Designing a minibinder against ThiS

The target is the thiamine biosynthesis protein ThiS from Rhodopirellula sp., with the sequence: MMGSPRAFFSTALDALHMPHLEFTSQLAQHVACPAHQTVTATTLNEALESMFSQFPALRNYVMQADGSLQQHVSIFIDGHMLPHGESLDVAVDDGSQIFVMQALAGG

The starting design is a helical minibinder of 66 residues: QSDLSLEEEIERFYLIASEAIKNWAEEHGDAKKGQEALDALDEVREKGEVSPEEFVKIARDFHYNN

Predicted starting complex, target first:
Amino acid sequence: MMGSPRAFFSTALDALHMPHLEFTSQLAQHVACPAHQTVTATTLNEALESMFSQFPALRNYVMQADGSLQQHVSIFIDGHMLPHGESLDVAVDDGSQIFVMQALAGG
Amino acid sequence: QSDLSLEEEIERFYLIASEAIKNWAEEHGDAKKGQEALDALDEVREKGEVSPEEFVKIARDFHYNN
Repeated sequence: MMGSPRAFFSTALDALHMPHLEFTSQLAQHVACPAHQTVTATTLNEALESMFSQFPALRNYVMQADGSLQQHVSIFIDGHMLPHGESLDVAVDDGSQIFVMQALAGG
Repeated sequence: QSDLSLEEEIERFYLIASEAIKNWAEEHGDAKKGQEALDALDEVREKGEVSPEEFVKIARDFHYNN
């Protein structure tokens, strides 16, 4: 018998993937969304879609029509810049810090 | 609601850009290229009258070119 102790945790582990999204204040003012918000998501794409469903105008400033990021948008996740053209199905965890930066002023 | 002041946002974006460059340098084993980019961030910060987006541009151009 593989002797493993039974450690039953009777609590549900809910809301464990609650990344934090932050946008530049200029972008947030322009689309009238919060500059930062926590969402329930397990990937970057899910986190962004959660914001887009709440603030539809945000999608046009962050995404191109083909589903890729706008050319002037950079995303930083947990201290790393998302490489240009990389898939948005990047995993995120509870407490992940996601920064969405767009150069709106002057270009 | 309470937004960051311009000064606070400048500091925050500087830290975000710095961290991304430092992590890149560690992962690629190229402390010299990383330090050159960090020096560029510091030079912009020390000049004053900087927008937070200037730090993002430096970090983005760095990662694009490397």

The site centers on strands of the target that present Phe76, Phe99 and Met101, with Glu22, Thr24 and Ser25 to one side and a loop carrying Gly79, His80 and Met81 to the other. The binder covers it with helices 1 and 3. Every structure and binding outcome here is a computed prediction with no experiment behind it. Each trial edits the incumbent, the best design so far, and is compared with it.

Trial 1 combines p.Arg12Gln, p.Ala20Gly and p.Ala59Leu. Predicted affinity is severely compromised. Binder Arg12 forms a salt bridge with target Glu22 and lies against target Phe99, while both alanines touch target Phe76. The variant has no reliable bound structure. Losing the charge, loosening helix 1 with glycine and crowding the aromatic ring are all possible causes.

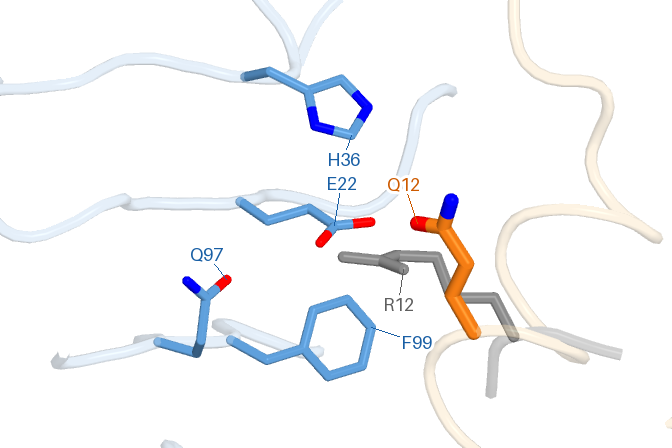
The p.Arg12Gln edit near target Glu22 and Phe99, with the old side chain gray, the new one orange and target residues blue. Each close-up shows one of several predicted models, with close polar atoms joined by dashes; the text counts only contacts that most of the models share.

Trial 2 makes p.Ala20Phe in helix 1, which reads as a loss for predicted binding. The new ring keeps alanine's contact with target Phe76 and reaches target Met81, and binder Arg60 gains a hydrogen bond to target Ser74. The added contacts do not explain the decline, though the space may suit a small side chain better.

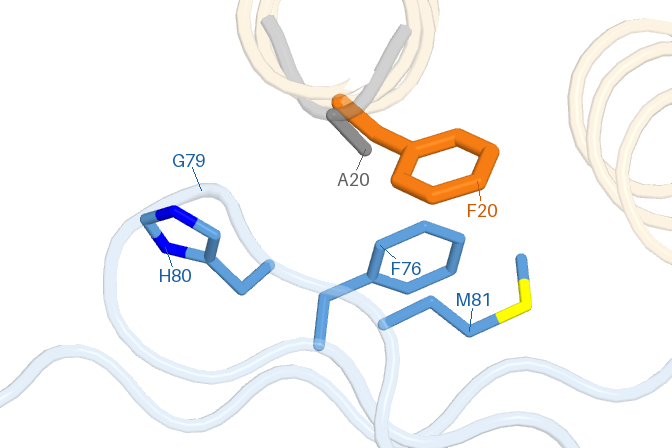
The p.Ala20Phe edit with target Phe76, Gly79, His80 and Met81.

In trial 3, p.Glu19Gln, p.Ala20Gly and p.Glu27Thr make predicted binding much weaker. In the incumbent these helix 1 residues touch target Gly79, rest on target Phe76 and hydrogen-bond to target His80, respectively. The variant cannot be placed with confidence. Glycine at position 20 recurs from trial 1, but the shorter threonine could also fall short of the histidine.

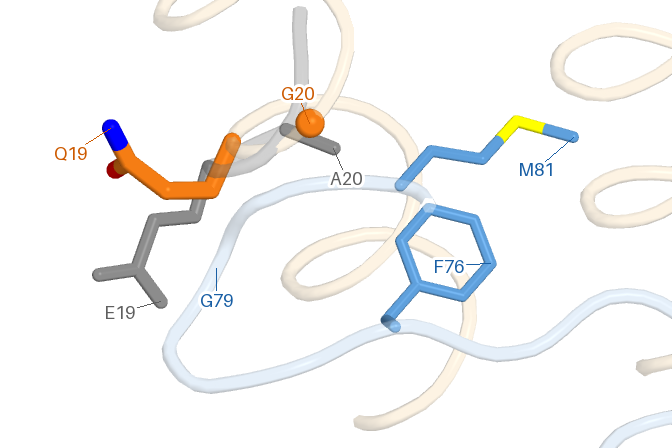
The p.Ala20Gly and p.Glu19Gln edits with target Phe76, Gly79 and Met81.

Trial 4 enters p.Glu9Ala, p.Asn23His and p.Val56Met, and the modelled effect is highly unfavorable for binding. Binder Glu9 hydrogen-bonds to target Ser25, Asn23 bonds to the backbone of target Gly79, and Val56 sits on target Phe76 and Met101. The edits disturb both polar edges and the greasy center at once, and no dependable complex emerges to separate their effects.

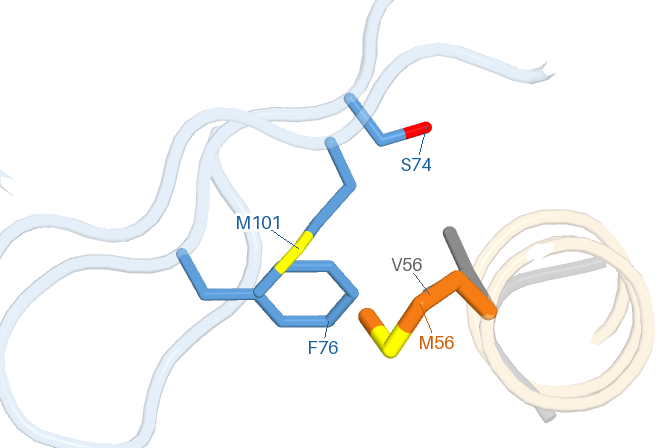
The p.Val56Met edit, laid onto the earlier design's pose, with target Ser74, Phe76 and Met101.

Trial 5 makes p.Phe13Leu in helix 1, and predicted affinity is compromised. Leucine touches target Thr24 and Met101, just as phenylalanine does. The side chain stays hydrophobic and keeps its partners, so the contacts leave the loss unexplained.

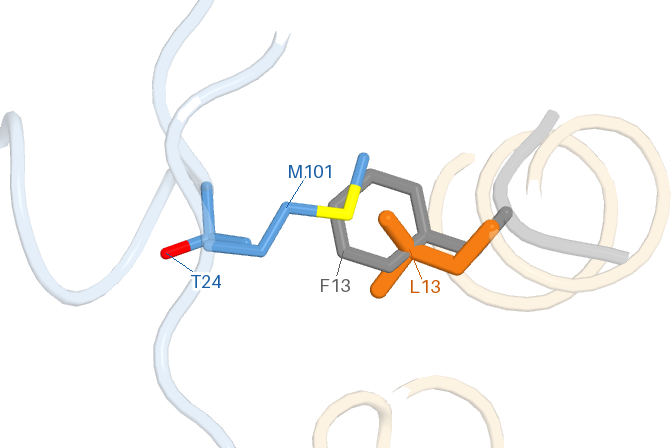
The p.Phe13Leu edit with target Thr24 and Met101.

In trial 6, p.Phe55Leu is essentially a non-event for predicted binding. Neither side chain at this helix 3 position has a lasting contact with the target, which probably explains the tolerance. Elsewhere, binder Ala20 picks up target His80 and binder Tyr64 picks up target His84, to no clear benefit. The edit is not kept.

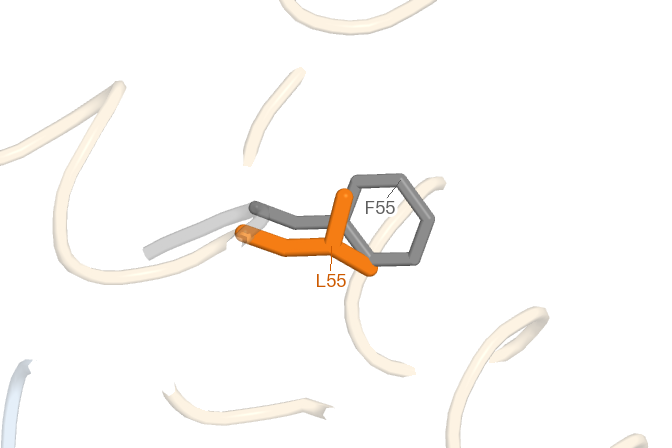
The p.Phe55Leu edit, with no target residue close enough to be drawn.

In trial 7, p.Asn23Tyr, p.Glu27Tyr and p.Arg60Leu make binding far weaker in the model. The original residues all face one target loop: binder Asn23 bonds to target Gly79, Glu27 bonds to target His80, and Arg60 leans on target Met81. The binding mode becomes uncertain, perhaps because bulky rings cannot reproduce the close polar fit along this loop.

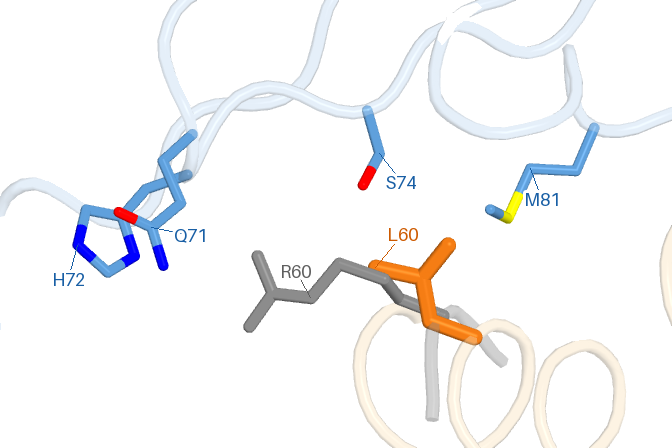
The p.Arg60Leu edit, laid onto the earlier design's pose, with target Gln71, His72, Ser74 and Met81.

Trial 8 enters p.Ile16Tyr, with a strongly unfavorable effect on predicted binding. Binder Ile16 sits in the middle of the interface against target Phe76, Phe99 and Met101, and this edit alone leaves no credible bound arrangement. The likely reading is that the patch fits a compact aliphatic group and cannot take a long ring tipped with a hydroxyl.

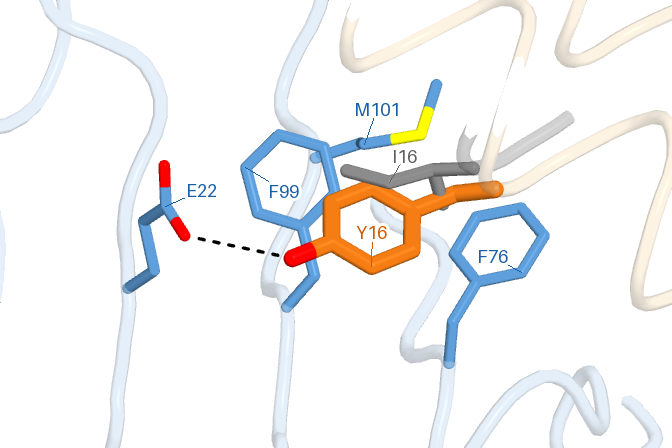
The p.Ile16Tyr edit with target Glu22, Phe76, Phe99 and Met101.

Trial 9 combines p.Glu9Gln, p.Arg12Trp, p.Ile16His and p.His63Tyr. Expected affinity is badly compromised, and the model settles on no convincing complex. The edits alter the binder's partners for target Ser25, Glu22, the hydrophobic patch and Met81, respectively. A polar ring at position 16 is suspect after trial 8, but tryptophan also gives up the salt bridge.

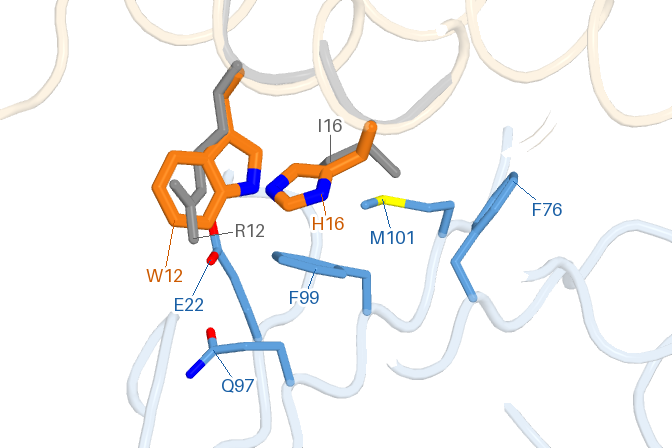
The p.Arg12Trp and p.Ile16His edits, laid onto the earlier design's pose, with target Glu22, Phe76, Phe99 and Met101.

In trial 10, p.Glu9Leu, p.Arg12Lys and p.Glu53Gln amount to a loss for predicted binding. Binder Lys12 preserves the salt bridge to target Glu22 and the contact with target Phe99. Binder Gln53, in helix 3, trades target Ala103 for contact with target Leu104 and a hydrogen bond to target Gln26. Leucine at position 9 cannot make glutamate's bonds to target Ser25 and disengages, which is the most plausible cost.

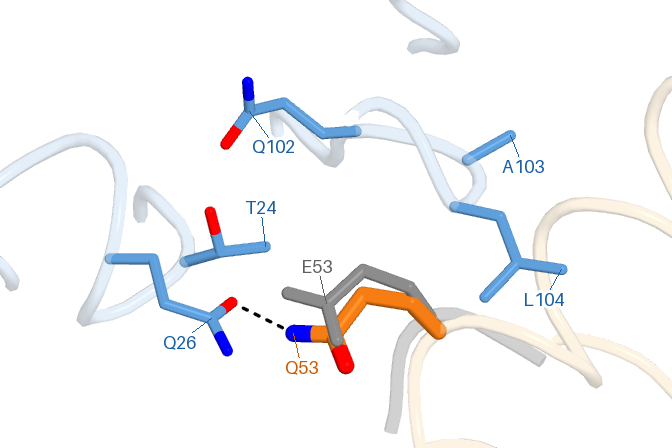
The p.Glu53Gln edit with target Gln26, Ala103 and Leu104.

In trial 11, p.Asp3Phe, p.Glu19Lys, p.Ala20Ser and p.Glu53Gln make predicted binding stronger. Binder Asp3, in the N-terminal loop, has no regular partner, whereas Phe3 lies across target Ser25, Ala28, Gln29 and Ala35. Nearby, the backbone of binder Leu4 bonds to target Ser25 and binder Gln1 meets target Pro34. Binder Lys19 and Ser20 retain target Gly79 and Phe76, Gln53 adds target Leu104 to Ala103, and Arg12 loses some packing on target Glu22. The newly anchored N-terminus is an attractive explanation, though no edit is isolated. All four edits pass into the new incumbent.

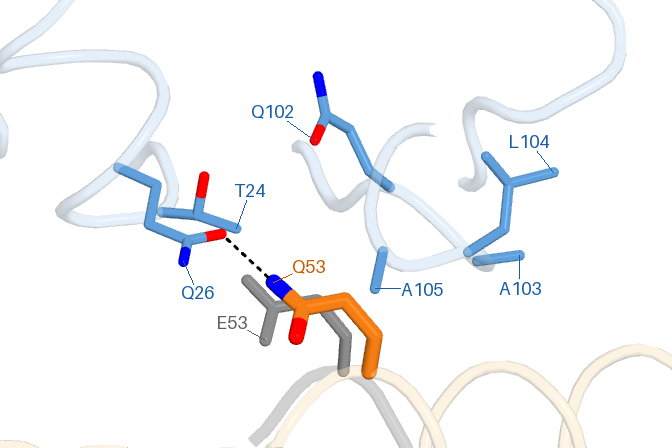
The p.Glu53Gln edit with target Gln26, Gln102, Ala103 and Leu104.

Trial 12 enters p.His63Phe in helix 3, and the computed effect is unfavorable for binding. Either ring rests on target Met81. Farther off, binder Arg12 loses target Phe99 and Ile16 loses target Met101, while binder Glu9 and Phe13 gain packing on target Ser25 and Phe99. The local contact explains little, but helix 1 may be seated less well.

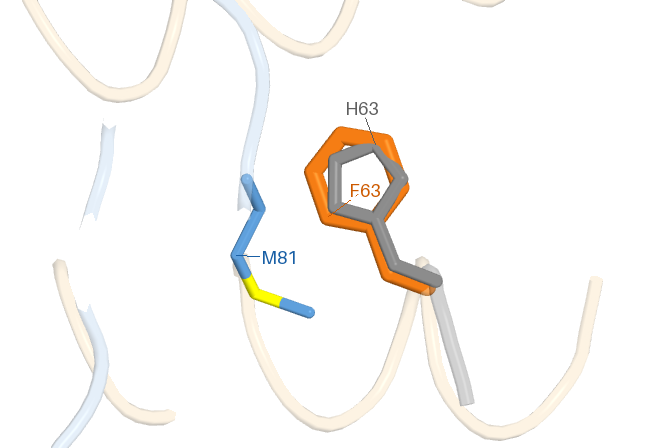
The p.His63Phe edit with target Met81.

Trial 13 combines p.Phe3Gln, p.Lys19Thr and p.Arg60Leu. Predicted affinity is heavily compromised. Binder Gln3 only grazes the surface that phenylalanine covers, the neighboring Gln1 and Leu4 contacts disappear, and Thr19 hardly reaches target Gly79. In this incumbent, binder Arg60 hydrogen-bonds to target Ser74 and the backbone of target Gln71. Leucine still touches target Ser74 and Met81 but cannot supply those bonds, and binder Ala59 leaves target Phe76. The grip appears to loosen at both ends.

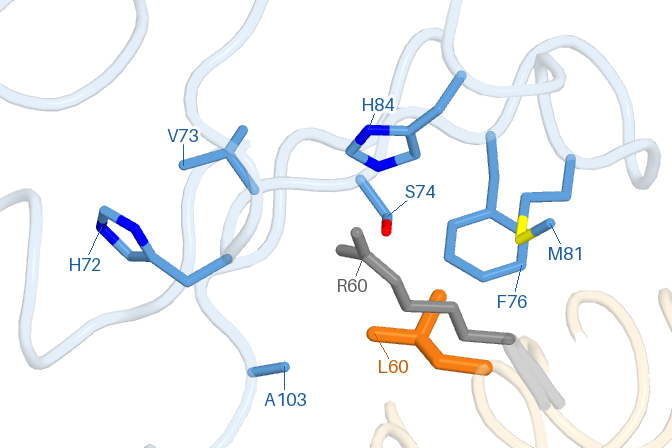
The p.Arg60Leu edit with target His72, Ser74, Phe76 and Met81.

In trial 14, p.Asn23Tyr is a large loss for predicted binding. Tyrosine lies against target Gly79 and His80 but gives up asparagine's hydrogen bond to the Gly79 backbone. The bond from binder Leu4 to target Ser25 also goes, as does packing from binder Arg12 onto target Phe99 and Ile16 onto target Met101. A short amide seems to hold helix 1 in register in a way that a ring cannot, consistent with trials 4 and 7.

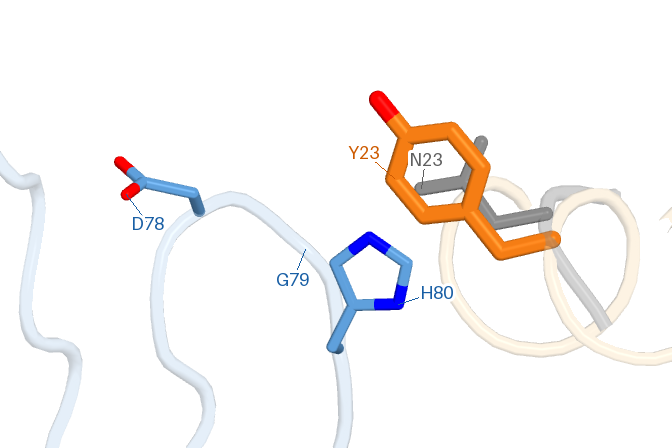
The p.Asn23Tyr edit with target Asp78, Gly79 and His80.

In trial 15, p.Phe13Ser makes modelled binding stronger. Phenylalanine presses on target Thr24 and Met101, while serine merely brushes Met101. Binder Glu27 gains packing on target His80, and binder Gln1 releases target Pro34. These changes do not readily explain the gain. Removing bulk may let the helix settle, but leucine's result in trial 5, on an earlier background, shows that smaller is not always better. The incumbent now carries Ser13.

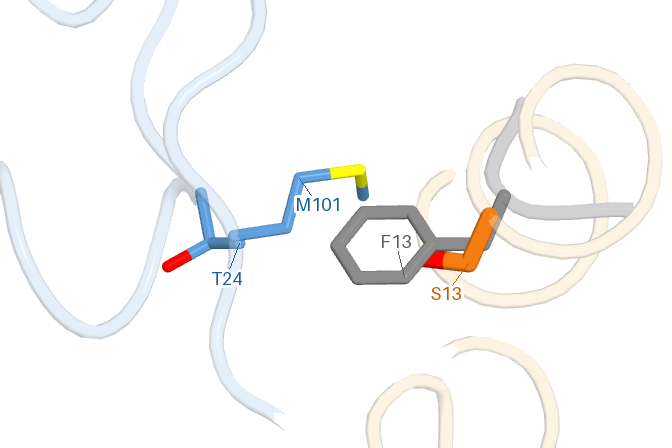
The p.Phe13Ser edit with target Thr24 and Met101.

Trial 16 enters p.Ala59Leu in helix 3, with an unfavorable effect on expected binding. Leucine keeps target Phe76 and adds target Met81, while binder Arg60 shifts from Met81 to target His84 and binder Ser13 closes on target Met101. As at position 20, a larger group beside target Phe76 adds contact without benefit, possibly by displacing its neighbors.

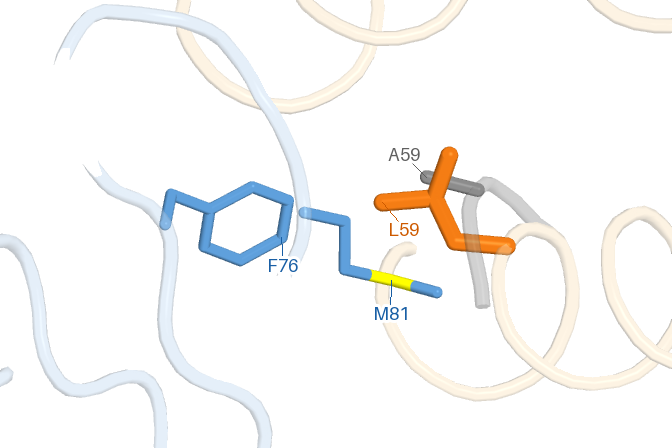
The p.Ala59Leu edit with target Phe76 and Met81.

Trial 17 combines p.Gln1Glu, p.Arg12Ile, p.Lys57Arg and p.His63Asn. Predicted affinity is sharply compromised, with no trustworthy placement on the target. Binder Gln1 and Lys57 make only glancing contacts in the incumbent. The loss of the Arg12 salt bridge to target Glu22, or of the His63 ring against target Met81, is therefore the likelier cause.

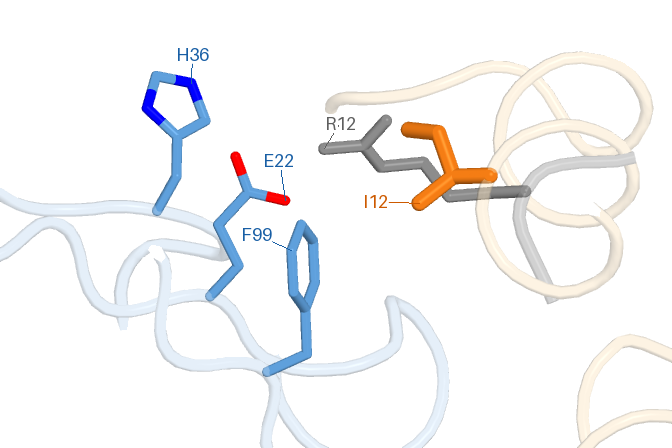
The p.Arg12Ile edit with target Glu22, His36 and Phe99.

In trial 18, p.Phe3Ile, p.Glu9Met, p.Arg60Val and p.Tyr64Lys are a major loss for predicted binding. They remove the binder's ring near target Ala28, its carboxylate at target Ser25, its long side chain over target Met81 and Ala103, and its ring against target His84. The resulting complex is too uncertain to show which matters most.

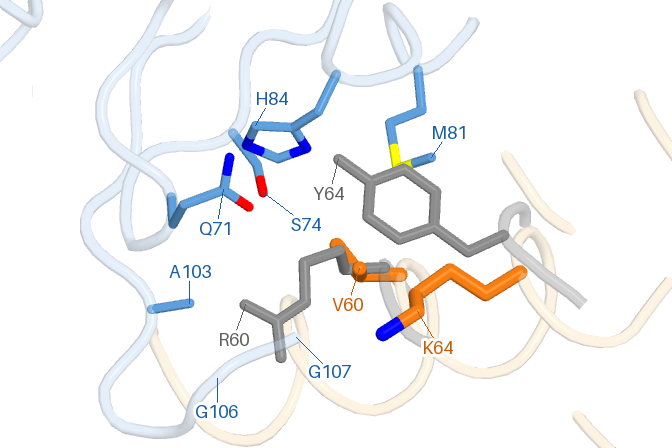
The p.Arg60Val and p.Tyr64Lys edits with target Ser74, Met81, His84 and Ala103.

In trial 19, p.Ser51Lys, p.Arg60Gln and p.His63Phe make predicted binding stronger. Binder Arg60, which in this incumbent simply rests on target Met81 and Ala103, gives way to a glutamine that keeps Ala103 and hydrogen-bonds to target Ser74 and the Gln71 backbone. Binder Phe63 stays on target Met81, the previously unengaged loop position 51 just reaches target Leu104, and binder Glu27 loses its packing on target His80. Since p.His63Phe alone is unfavorable in trial 12, the glutamine is a plausible source of the gain, though it is not tested separately. All three edits are kept.

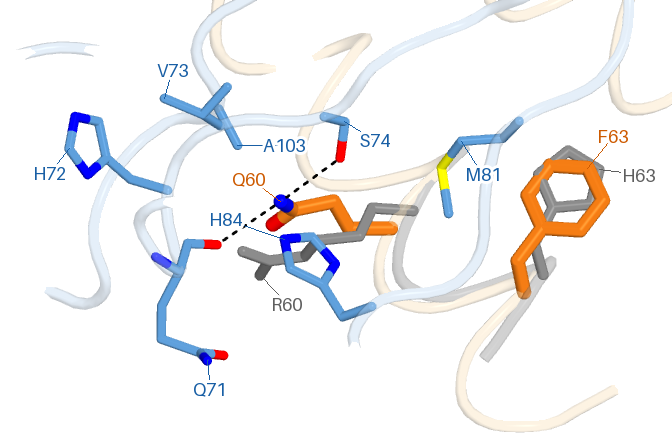
The p.Arg60Gln and p.His63Phe edits with target Gln71, Ser74, Met81 and Ala103.

This incumbent is the best design overall, with a confidently modelled interface and far better predicted binding than the start. It carries p.Asp3Phe, p.Phe13Ser, p.Glu19Lys, p.Ala20Ser, p.Ser51Lys, p.Glu53Gln, p.Arg60Gln and p.His63Phe, giving the sequence: QSFLSLEEEIERSYLIASKSIKNWAEEHGDAKKGQEALDALDEVREKGEVKPQEFVKIAQDFFYNN

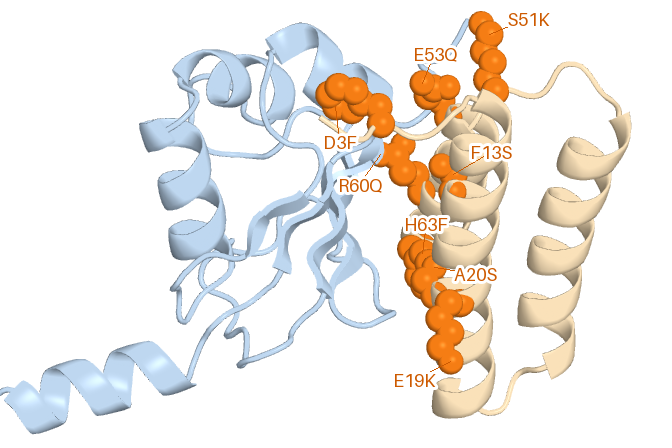
The whole final complex, with the target pale blue, the binder pale orange and the side chains that differ from the start as orange spheres.

Against ThiS, the predictions favor a compact hydrophobic center: binder Ile16 on target Phe76, Phe99 and Met101, Val56 on target Met101, and small residues at binder positions 20 and 59 beside target Phe76. Position 13 does well with serine. Around this center they favor polar partners, with binder Glu9 for target Ser25, a positive charge at position 12 for target Glu22, Asn23 for the target Gly79 backbone and Glu27 for target His80. Binder Gln53 engages target Gln26 and Leu104, Gln60 engages target Gln71 and Ser74, and rings at positions 3 and 63 cover the surfaces around target Ala28 and Met81. Much of this outer support rests on combined edits.

The clearest things to avoid are tyrosine at binder position 16 or 23 and bulky groups at 20 or 59. Glycine at 20, an uncharged residue at 12, and aliphatic residues at 9 or 60 appear only in combinations predicted to bind worse, so they also call for caution.